Substitutions in a minibinder against a bacterial DUF721 domain-containing protein

The target was a bacterial DUF721 domain-containing protein, or possibly one domain of it: MSFQTLKKTLLTSSLITKHGLRKQIEAAVVVEEAQKTLAKVCDDAVAERVRAHSVRAGILVYVTASSPAASEVRARAGEIVRHLAKVLGTTVVKTIIVRIS

The starting design was an 81-residue minibinder: SSAEAAAEARRKKMRAIMKPLRKMFKKFQKEFDEKLKEVKASEEDSEAKEEKIRKIRDEERSLERVMAFIMRDVMDLFMNQ

The two are predicted to dock like this:
Amino acid sequence: MSFQTLKKTLLTSSLITKHGLRKQIEAAVVVEEAQKTLAKVCDDAVAERVRAHSVRAGILVYVTASSPAASEVRARAGEIVRHLAKVLGTTVVKTIIVRIS
Amino acid sequence: SSAEAAAEARRKKMRAIMKPLRKMFKKFQKEFDEKLKEVKASEEDSEAKEEKIRKIRDEERSLERVMAFIMRDVMDLFMNQ
């Protein structure tokens, strides 16, 4: 089962279309791609400490308890946005916010 | 009361969405378990098996994260009305 197959199955489900859940599914896909992007753009250590939390109105929020990891993500925010645009095929994410928890 | 009736209607609608969503995700989970079983039973060498198992488990983790996110968002949608 590939991630693209999962996305397609969810978005074509009558459950999703009947209840108007398309935006929720699309947000979940973006957040999952954002999580995968941390390992690619930063490294595995950052990806283990930082969680992609949410996306709304073009703003992607990452959450971490690690101040050094937060600094690394902020430093690479532009690269993350560009990588996400490439993987998603559109500029859904415009801004990254990193929240310390 | 009218407020209590409205709250119960929202919870009923939420359950009507959540139940089939959970069933669909359980179906995907079963497919991963079956694929893992097939790979473990195959006659491929140990290294090829380990690579395939790792890929299947990575996709399984991806499904679990997506499921958790969707369940949270659906729950929030109905709790904030």
């Amino acid at each position: 089962m590939s991630f693209q197959t999962l996305k397609k199955t969810l978005l074509t489900s009558s459950l999703i279309t009947k209840h108007g859940l398309r935006k929720q599914i699309e947000a979940a896909v973006v957040v999952e791609e954002a999580q995968k992007t941390l390992a690619k753009v930063c490294d595995d250590a950052v990806a283990e400490r930082v969680r992609a939390h949410s996306v709304r109105a073009g703003i992607l929020v990452y959450v971490t308890a690690s101040s050094p990891a937060a600094s690394e993500v902020r430093a690479r925010a532009g690269e993350i946005v560009r990588h996400l645009a490439k993987v998603l095929g559109t500029t859904v994410v415009k801004t990254i916010i990193v929240r310390i928890s | 009361s009218s407020a209590e009736a409205a709250a119960e209607a929202r919870r009923k609608k939420m359950r009507a969405i959540m139940k089939p969503l959970r069933k669909m995700f359980k179906k995907f989970q079963k497919e991963f378990d079956e694929k893992l079983k097939e790979v473990k039973a195959s006659e491929e060498d140990s290294e090829a098996k380990e690579e395939k198992i790792r890929k299947i488990r990575d996709e399984e983790r991806s499904l679990e994260r997506v499921m958790a996110f969707i369940m949270r968002d659906v729950m929030d949608l109905f709790m904030n009305q």

The site was largely helical, and two binder helices covered it. From helix 1, binder I17, P20, L21, M24, F25, F28 and F32 lay along the target's N-terminal stretch, meeting M1, L6, T9, L10, L15 and H19. From helix 2, binder L63, V66, F69 and I70 covered a hydrophobic surface that included target L6, I25, A27, A28 and V31, while binder S62 and R65 made polar contacts with target E32.

Nothing was measured at the bench; all structures and effects on binding were computed. Each variant was made from the baseline, the best design up to that point, and compared with it.

1. Together, F32→Y, S62→H and I70→N made predicted binding far weaker. In the baseline, binder F32 lay against target M1, binder S62 hydrogen-bonded to target E32, and binder I70 rested on target I25 and A28. The variant could not be placed reliably, so its contacts were unknown. A polar amide would plausibly suit that hydrophobic patch poorly, although any of the substitutions could have contributed.

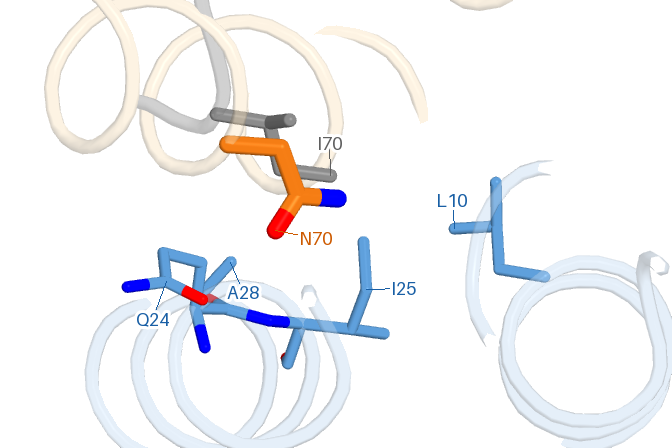
I70→N, overlaid on the baseline pose, with the old side chain in gray, the new one in orange and target L10, Q24, I25 and A28 in blue. Each close-up shows one of several predicted models, with close polar atoms joined by dashes; the discussion ignores those that don't recur across predictions.

2. With P20→S and V66→A included, the binder was predicted to underperform the baseline. Binder P20 had touched target L15, and binder V66 had met target L6 and E32. No dependable pose emerged. Both substitutions removed nonpolar surface, and alanine may have been too short to fill the space left by valine.

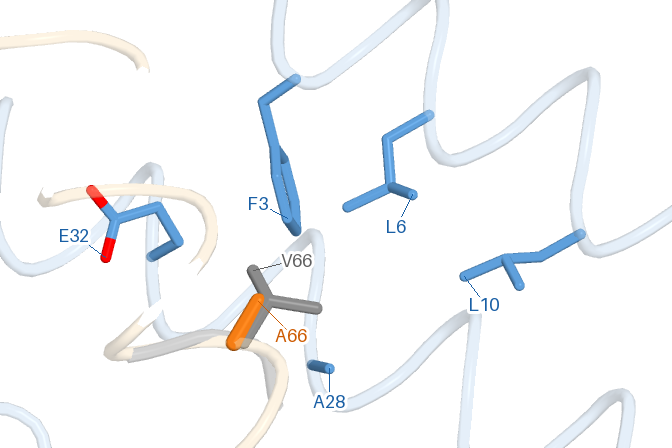
V66→A near target F3, L6, L10, A28 and E32.

3. Consider P20→F, F28→Y and E59→V, which left modelled binding about the same. Binder F20 reached target S13 and I16 as well as L15. Binder Y28 kept target M1 and L6 but lost T9, and binder V59 only grazed target M1, giving up the glutamate's hydrogen bond to the backbone of target F3. Gains and losses may have cancelled, and the starting design remained the baseline.

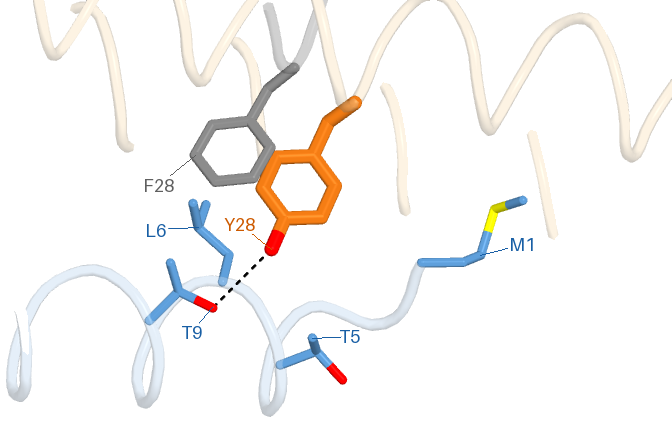
F28→Y beside target M1, T5, L6 and T9.

4. The combination of E59→L, V66→A and F69→L made computed binding much weaker. It removed the hydrogen-bonding group that had met target F3, shortened the side chain facing target L6 and E32, and replaced the ring lying over target A27, A28 and V31. The new arrangement was uncertain. Alanine at binder position 66 had now appeared in two losing variants, though never alone.

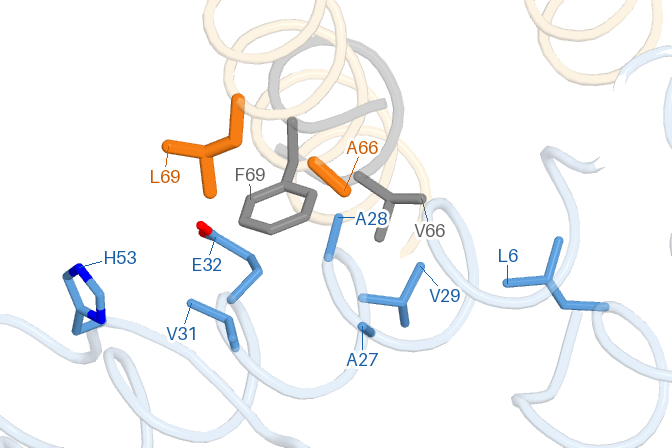
F69→L and V66→A with target L6, A27, A28, V31 and E32.

5. When it carried F25→I and V66→P, the binder was expected to fall far below the baseline. Binder F25 had contacted target L10, and binder V66 had faced target L6 and E32 from within helix 2. Proline lacks the amide hydrogen needed for a helical hydrogen bond, so a distorted helix was a reasonable inference, but there was no trustworthy pose to confirm it.

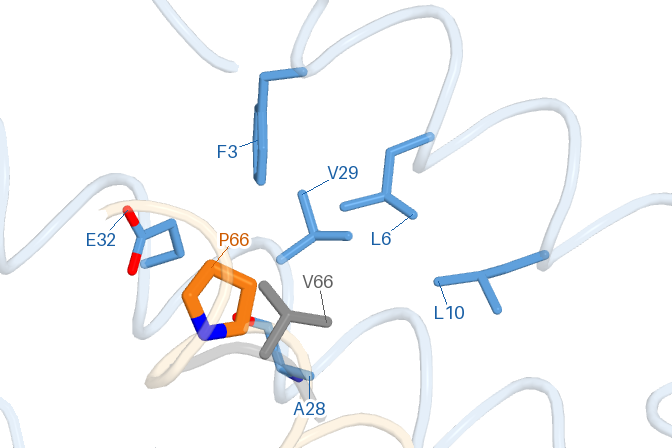
V66→P, overlaid on the baseline pose, among target F3, L6, L10, A28, V29 and E32.

6. Take E31→H, S62→G and L63→F, which worsened predicted binding. Binder E31 had only brushed target M1, whereas binder S62 had hydrogen-bonded to target E32 and binder L63 had leaned on target L6. The variant's contacts could not be assigned. Glycine removed the hydroxyl and may have loosened the helix, and phenylalanine may have fitted poorly in the leucine's place.

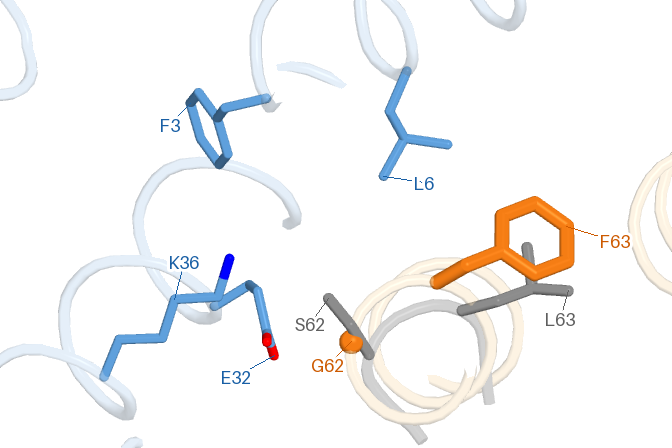
S62→G and L63→F near target F3, L6, E32 and K36.

7. The pair P20→D and K35→D made predicted binding far stronger. Where proline had rested against target L15, binder D20 formed a salt bridge with target K18 and both touched and hydrogen-bonded to target H19. Binder K35 had lacked a stable partner, but D35 hydrogen-bonded to the backbone of target M1. Binder M24 also gained target S13 and L15, and binder F28 exchanged target L6 for L10. The short carboxylates probably secured both ends of the hydrophobic strip on helix 1, although their contributions were not separated. This variant became the baseline.

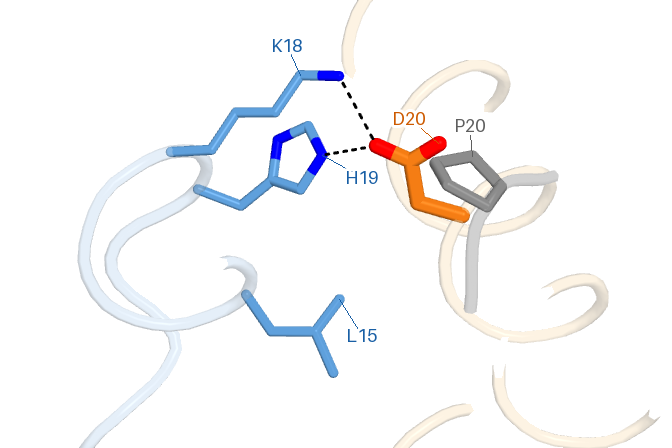
P20→D beside target L15, K18 and H19.

8. With E31→R, E59→V and V66→I added, the binder was predicted to outbind the baseline. Binder R31 touched target M1, as the glutamate had. Binder V59 gave up a hydrogen bond to the backbone of target F3 and a salt bridge with target K36, but stayed against target S2 and F3 and added L6. Binder V66 had met only target E32 in this baseline, whereas I66 also reached target L10 and A28. Fuller hydrophobic packing may have outweighed the lost polar bonds. All three substitutions were carried forward into the new baseline.

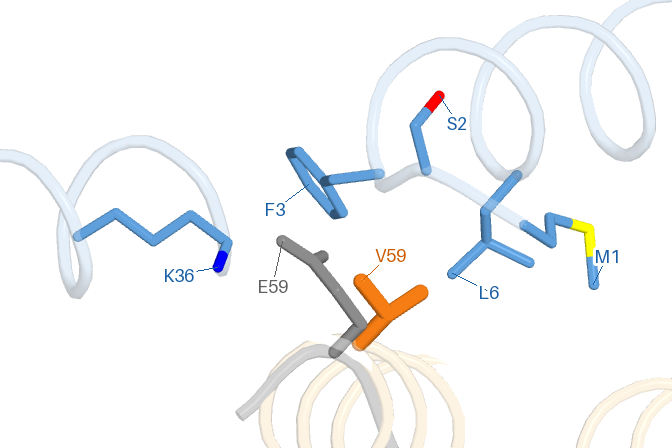
E59→V with target M1, S2, F3, L6 and K36.

9. Consider M24→L, R72→A and D76→E, which left computed binding essentially unchanged. Binder L24 retained the methionine's contact with target L15 but not that with S13. Binder positions 72 and 76 had no persistent partner before or after, which probably explained their tolerance. The substitutions were not kept.

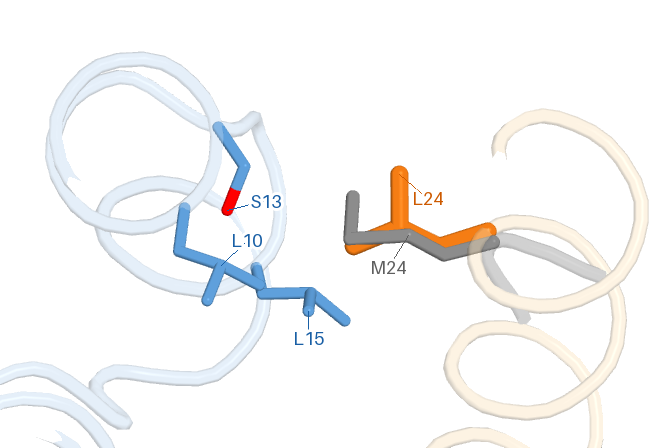
M24→L near target L10, S13 and L15.

10. Together, F28→I, F69→G and D73→A made little difference to predicted binding. Binder I28 kept target M1, L6 and T9 but lost L10, and binder A73 still met target Q24. Binder G69 lost the ring's contacts with target A27, A28, V31 and S54, while binder D20 gained target L15. The contacts did not explain why losing the ring cost so little. The baseline stayed as it was.

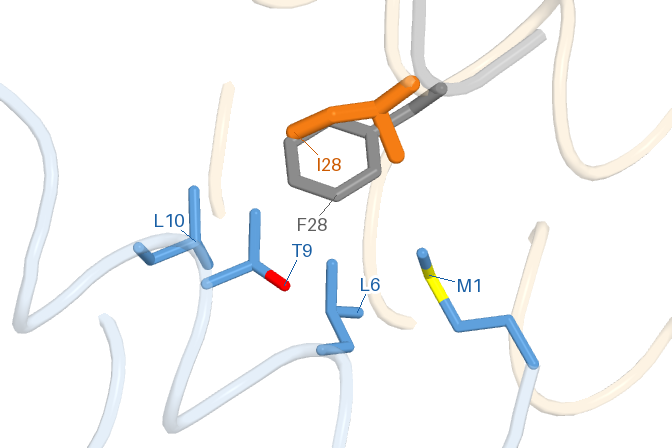
F28→I beside target M1, L6, T9 and L10.

11. Once S62→K, I70→W and L77→T were included, the binder was expected to trail the baseline badly. Binder S62 had hydrogen-bonded to target E32 and K36, binder I70 had sat against target I25 and A28, and binder L77 had scarcely reached target Q24. No reliable placement was found. Lysine may have been repelled by target K36, and tryptophan may have been too bulky for the isoleucine's site.

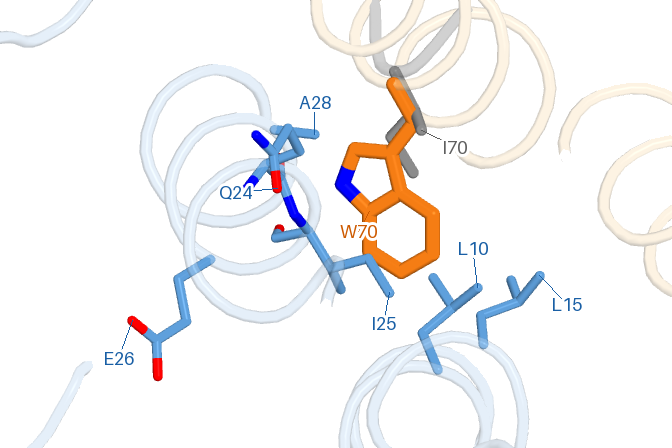
I70→W, overlaid on the baseline pose, among target L10, L15, Q24, I25, E26 and A28.

12. Take F32→Y, I70→H and L77→Y, which greatly worsened modelled binding. Tyrosines replaced binder residues that had met target M1 and skimmed target Q24, and a polar ring replaced the isoleucine facing target I25 and A28. The resulting contacts were unresolved. A need for an aliphatic residue at binder position 70 would fit variants 1 and 11 too, although F32→Y was also present in variant 1 and position 77 also changed in variant 11.

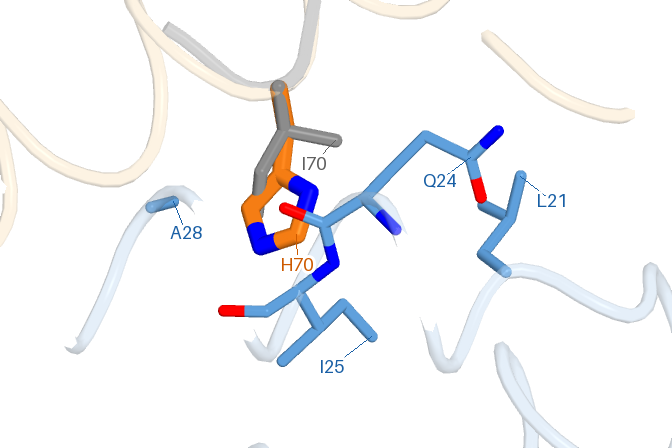
I70→H, overlaid on the baseline pose, near target L21, Q24, I25 and A28.

13. The pair M24→L and I70→V made predicted binding neither clearly stronger nor weaker. Binder position 24 moved from target S13 and L15 to I16, and binder V70 kept target I25 while exchanging A28 for Q24. Valine, like isoleucine, is branched and nonpolar, which probably let it serve in the same place. The baseline was retained.

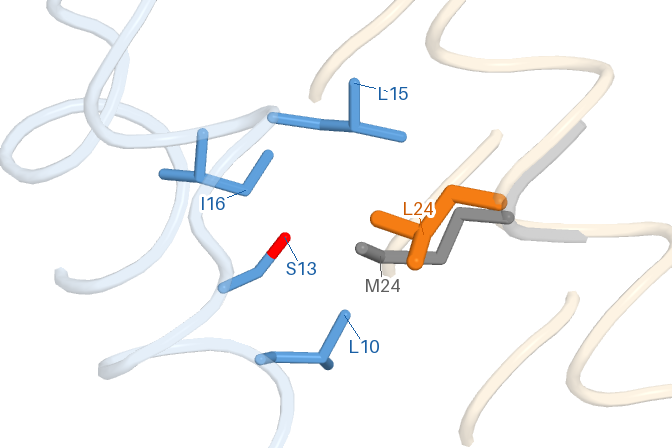
M24→L with target L10, S13, L15 and I16.

14. With D20→T, V59→F and L63→M in place, the binder was predicted to underperform the baseline by a wide margin. Binder T20 kept a hydrogen bond to target H19 and touched L15, but lost the salt bridge with K18. Binder F59 added target M1 to the valine's partners, and binder M63 remained on target L6. Elsewhere, binder D35 lost its hydrogen bond to target M1, and binder F28 lost target L10. The missing charge, a disturbance of the target's N-terminus by the larger ring, or both could have been responsible.

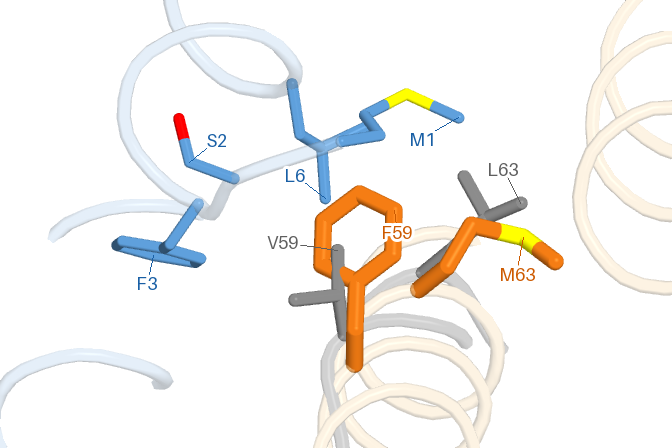
V59→F and L63→M beside target M1, S2, F3 and L6.

15. Consider D20→W and I66→M, which worsened computed binding. Binder W20 lay against target L15 and gave up the aspartate's bonds to target K18 and H19. Binder M66 kept target L10, A28 and E32 and extended to F3, L6 and V29. The wider contact apparently did not repay the lost polar bonds, though the flexible methionine may have carried a cost of its own.

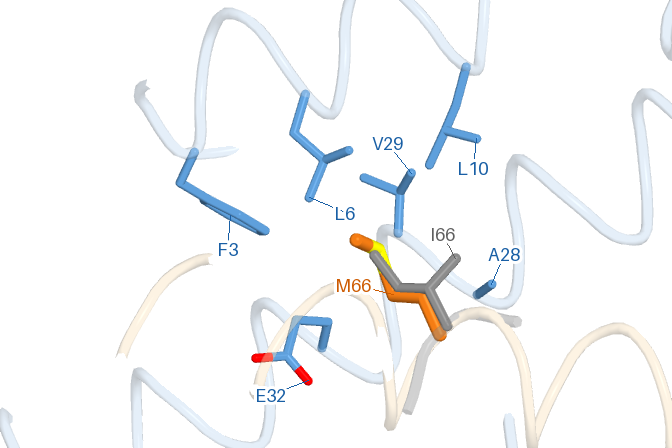
I66→M among target F3, L6, L10, A28, V29 and E32.

16. Together, V59→F and F69→P made predicted binding far weaker. Binder V59 had fitted against target S2, F3 and L6, and binder F69 had covered target A27, A28, V31 and S54. The variant's position on the target was uncertain. Since glycine had been tolerated at binder position 69, helix disruption by proline or crowding by F59 seemed a likelier cause than loss of the ring.

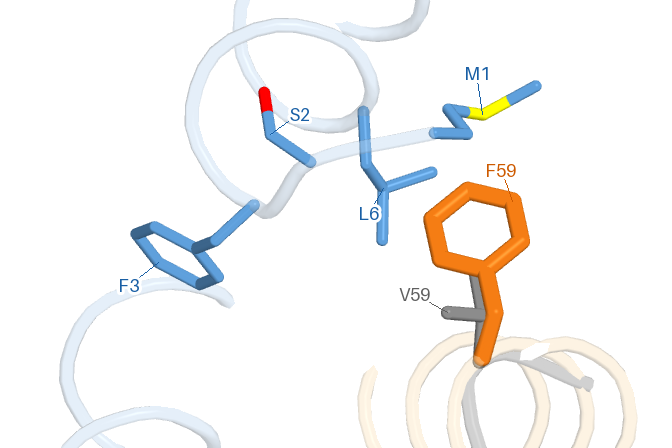
V59→F near target M1, S2, F3 and L6.

The best design overall was variant 8, which carried P20→D, E31→R, K35→D, E59→V and V66→I. Its interface was modelled with confidence, and it was predicted to bind far better than the starting design.

Its sequence was: SSAEAAAEARRKKMRAIMKDLRKMFKKFQKRFDEDLKEVKASEEDSEAKEEKIRKIRDVERSLERIMAFIMRDVMDLFMNQ

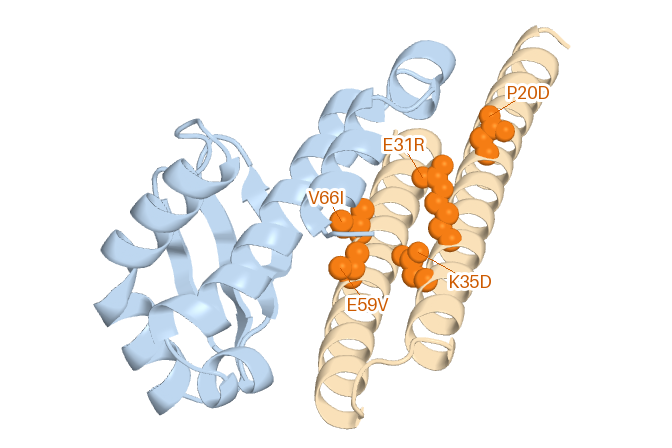
The final complex, with the target in pale blue, the binder in pale orange and the side chains that differ from the start as orange spheres.

Against this target, the predictions favored a hydrophobic core bordered by specific polar contacts. On binder helix 1, that meant aspartate at position 20, facing target K18 and H19, together with aspartate at 35, facing the backbone of target M1. Between them, nonpolar binder residues at 21, 24, 28 and 32 covered the target from M1 to L15, with leucine tolerated at 24 and isoleucine at 28.

On binder helix 2, the predictions favored medium-sized aliphatic side chains: valine at 59 and leucine at 63 near target L6, isoleucine at 66 against target L10 and A28, and isoleucine or valine at 70 against target I25. The best design also kept binder S62 bonded to target E32 and K36, and binder R65, which was never varied, paired with target E32. The side chains at binder positions 69, 72, 73 and 76 appeared to matter less.

The predictions disfavored binders that gave up D20 or S62, put proline within helix 2, or carried alanine at 66, phenylalanine at 59, or a polar or very bulky residue at 70. Because every substitution was made alongside others, each of these preferences remained an inference from combinations.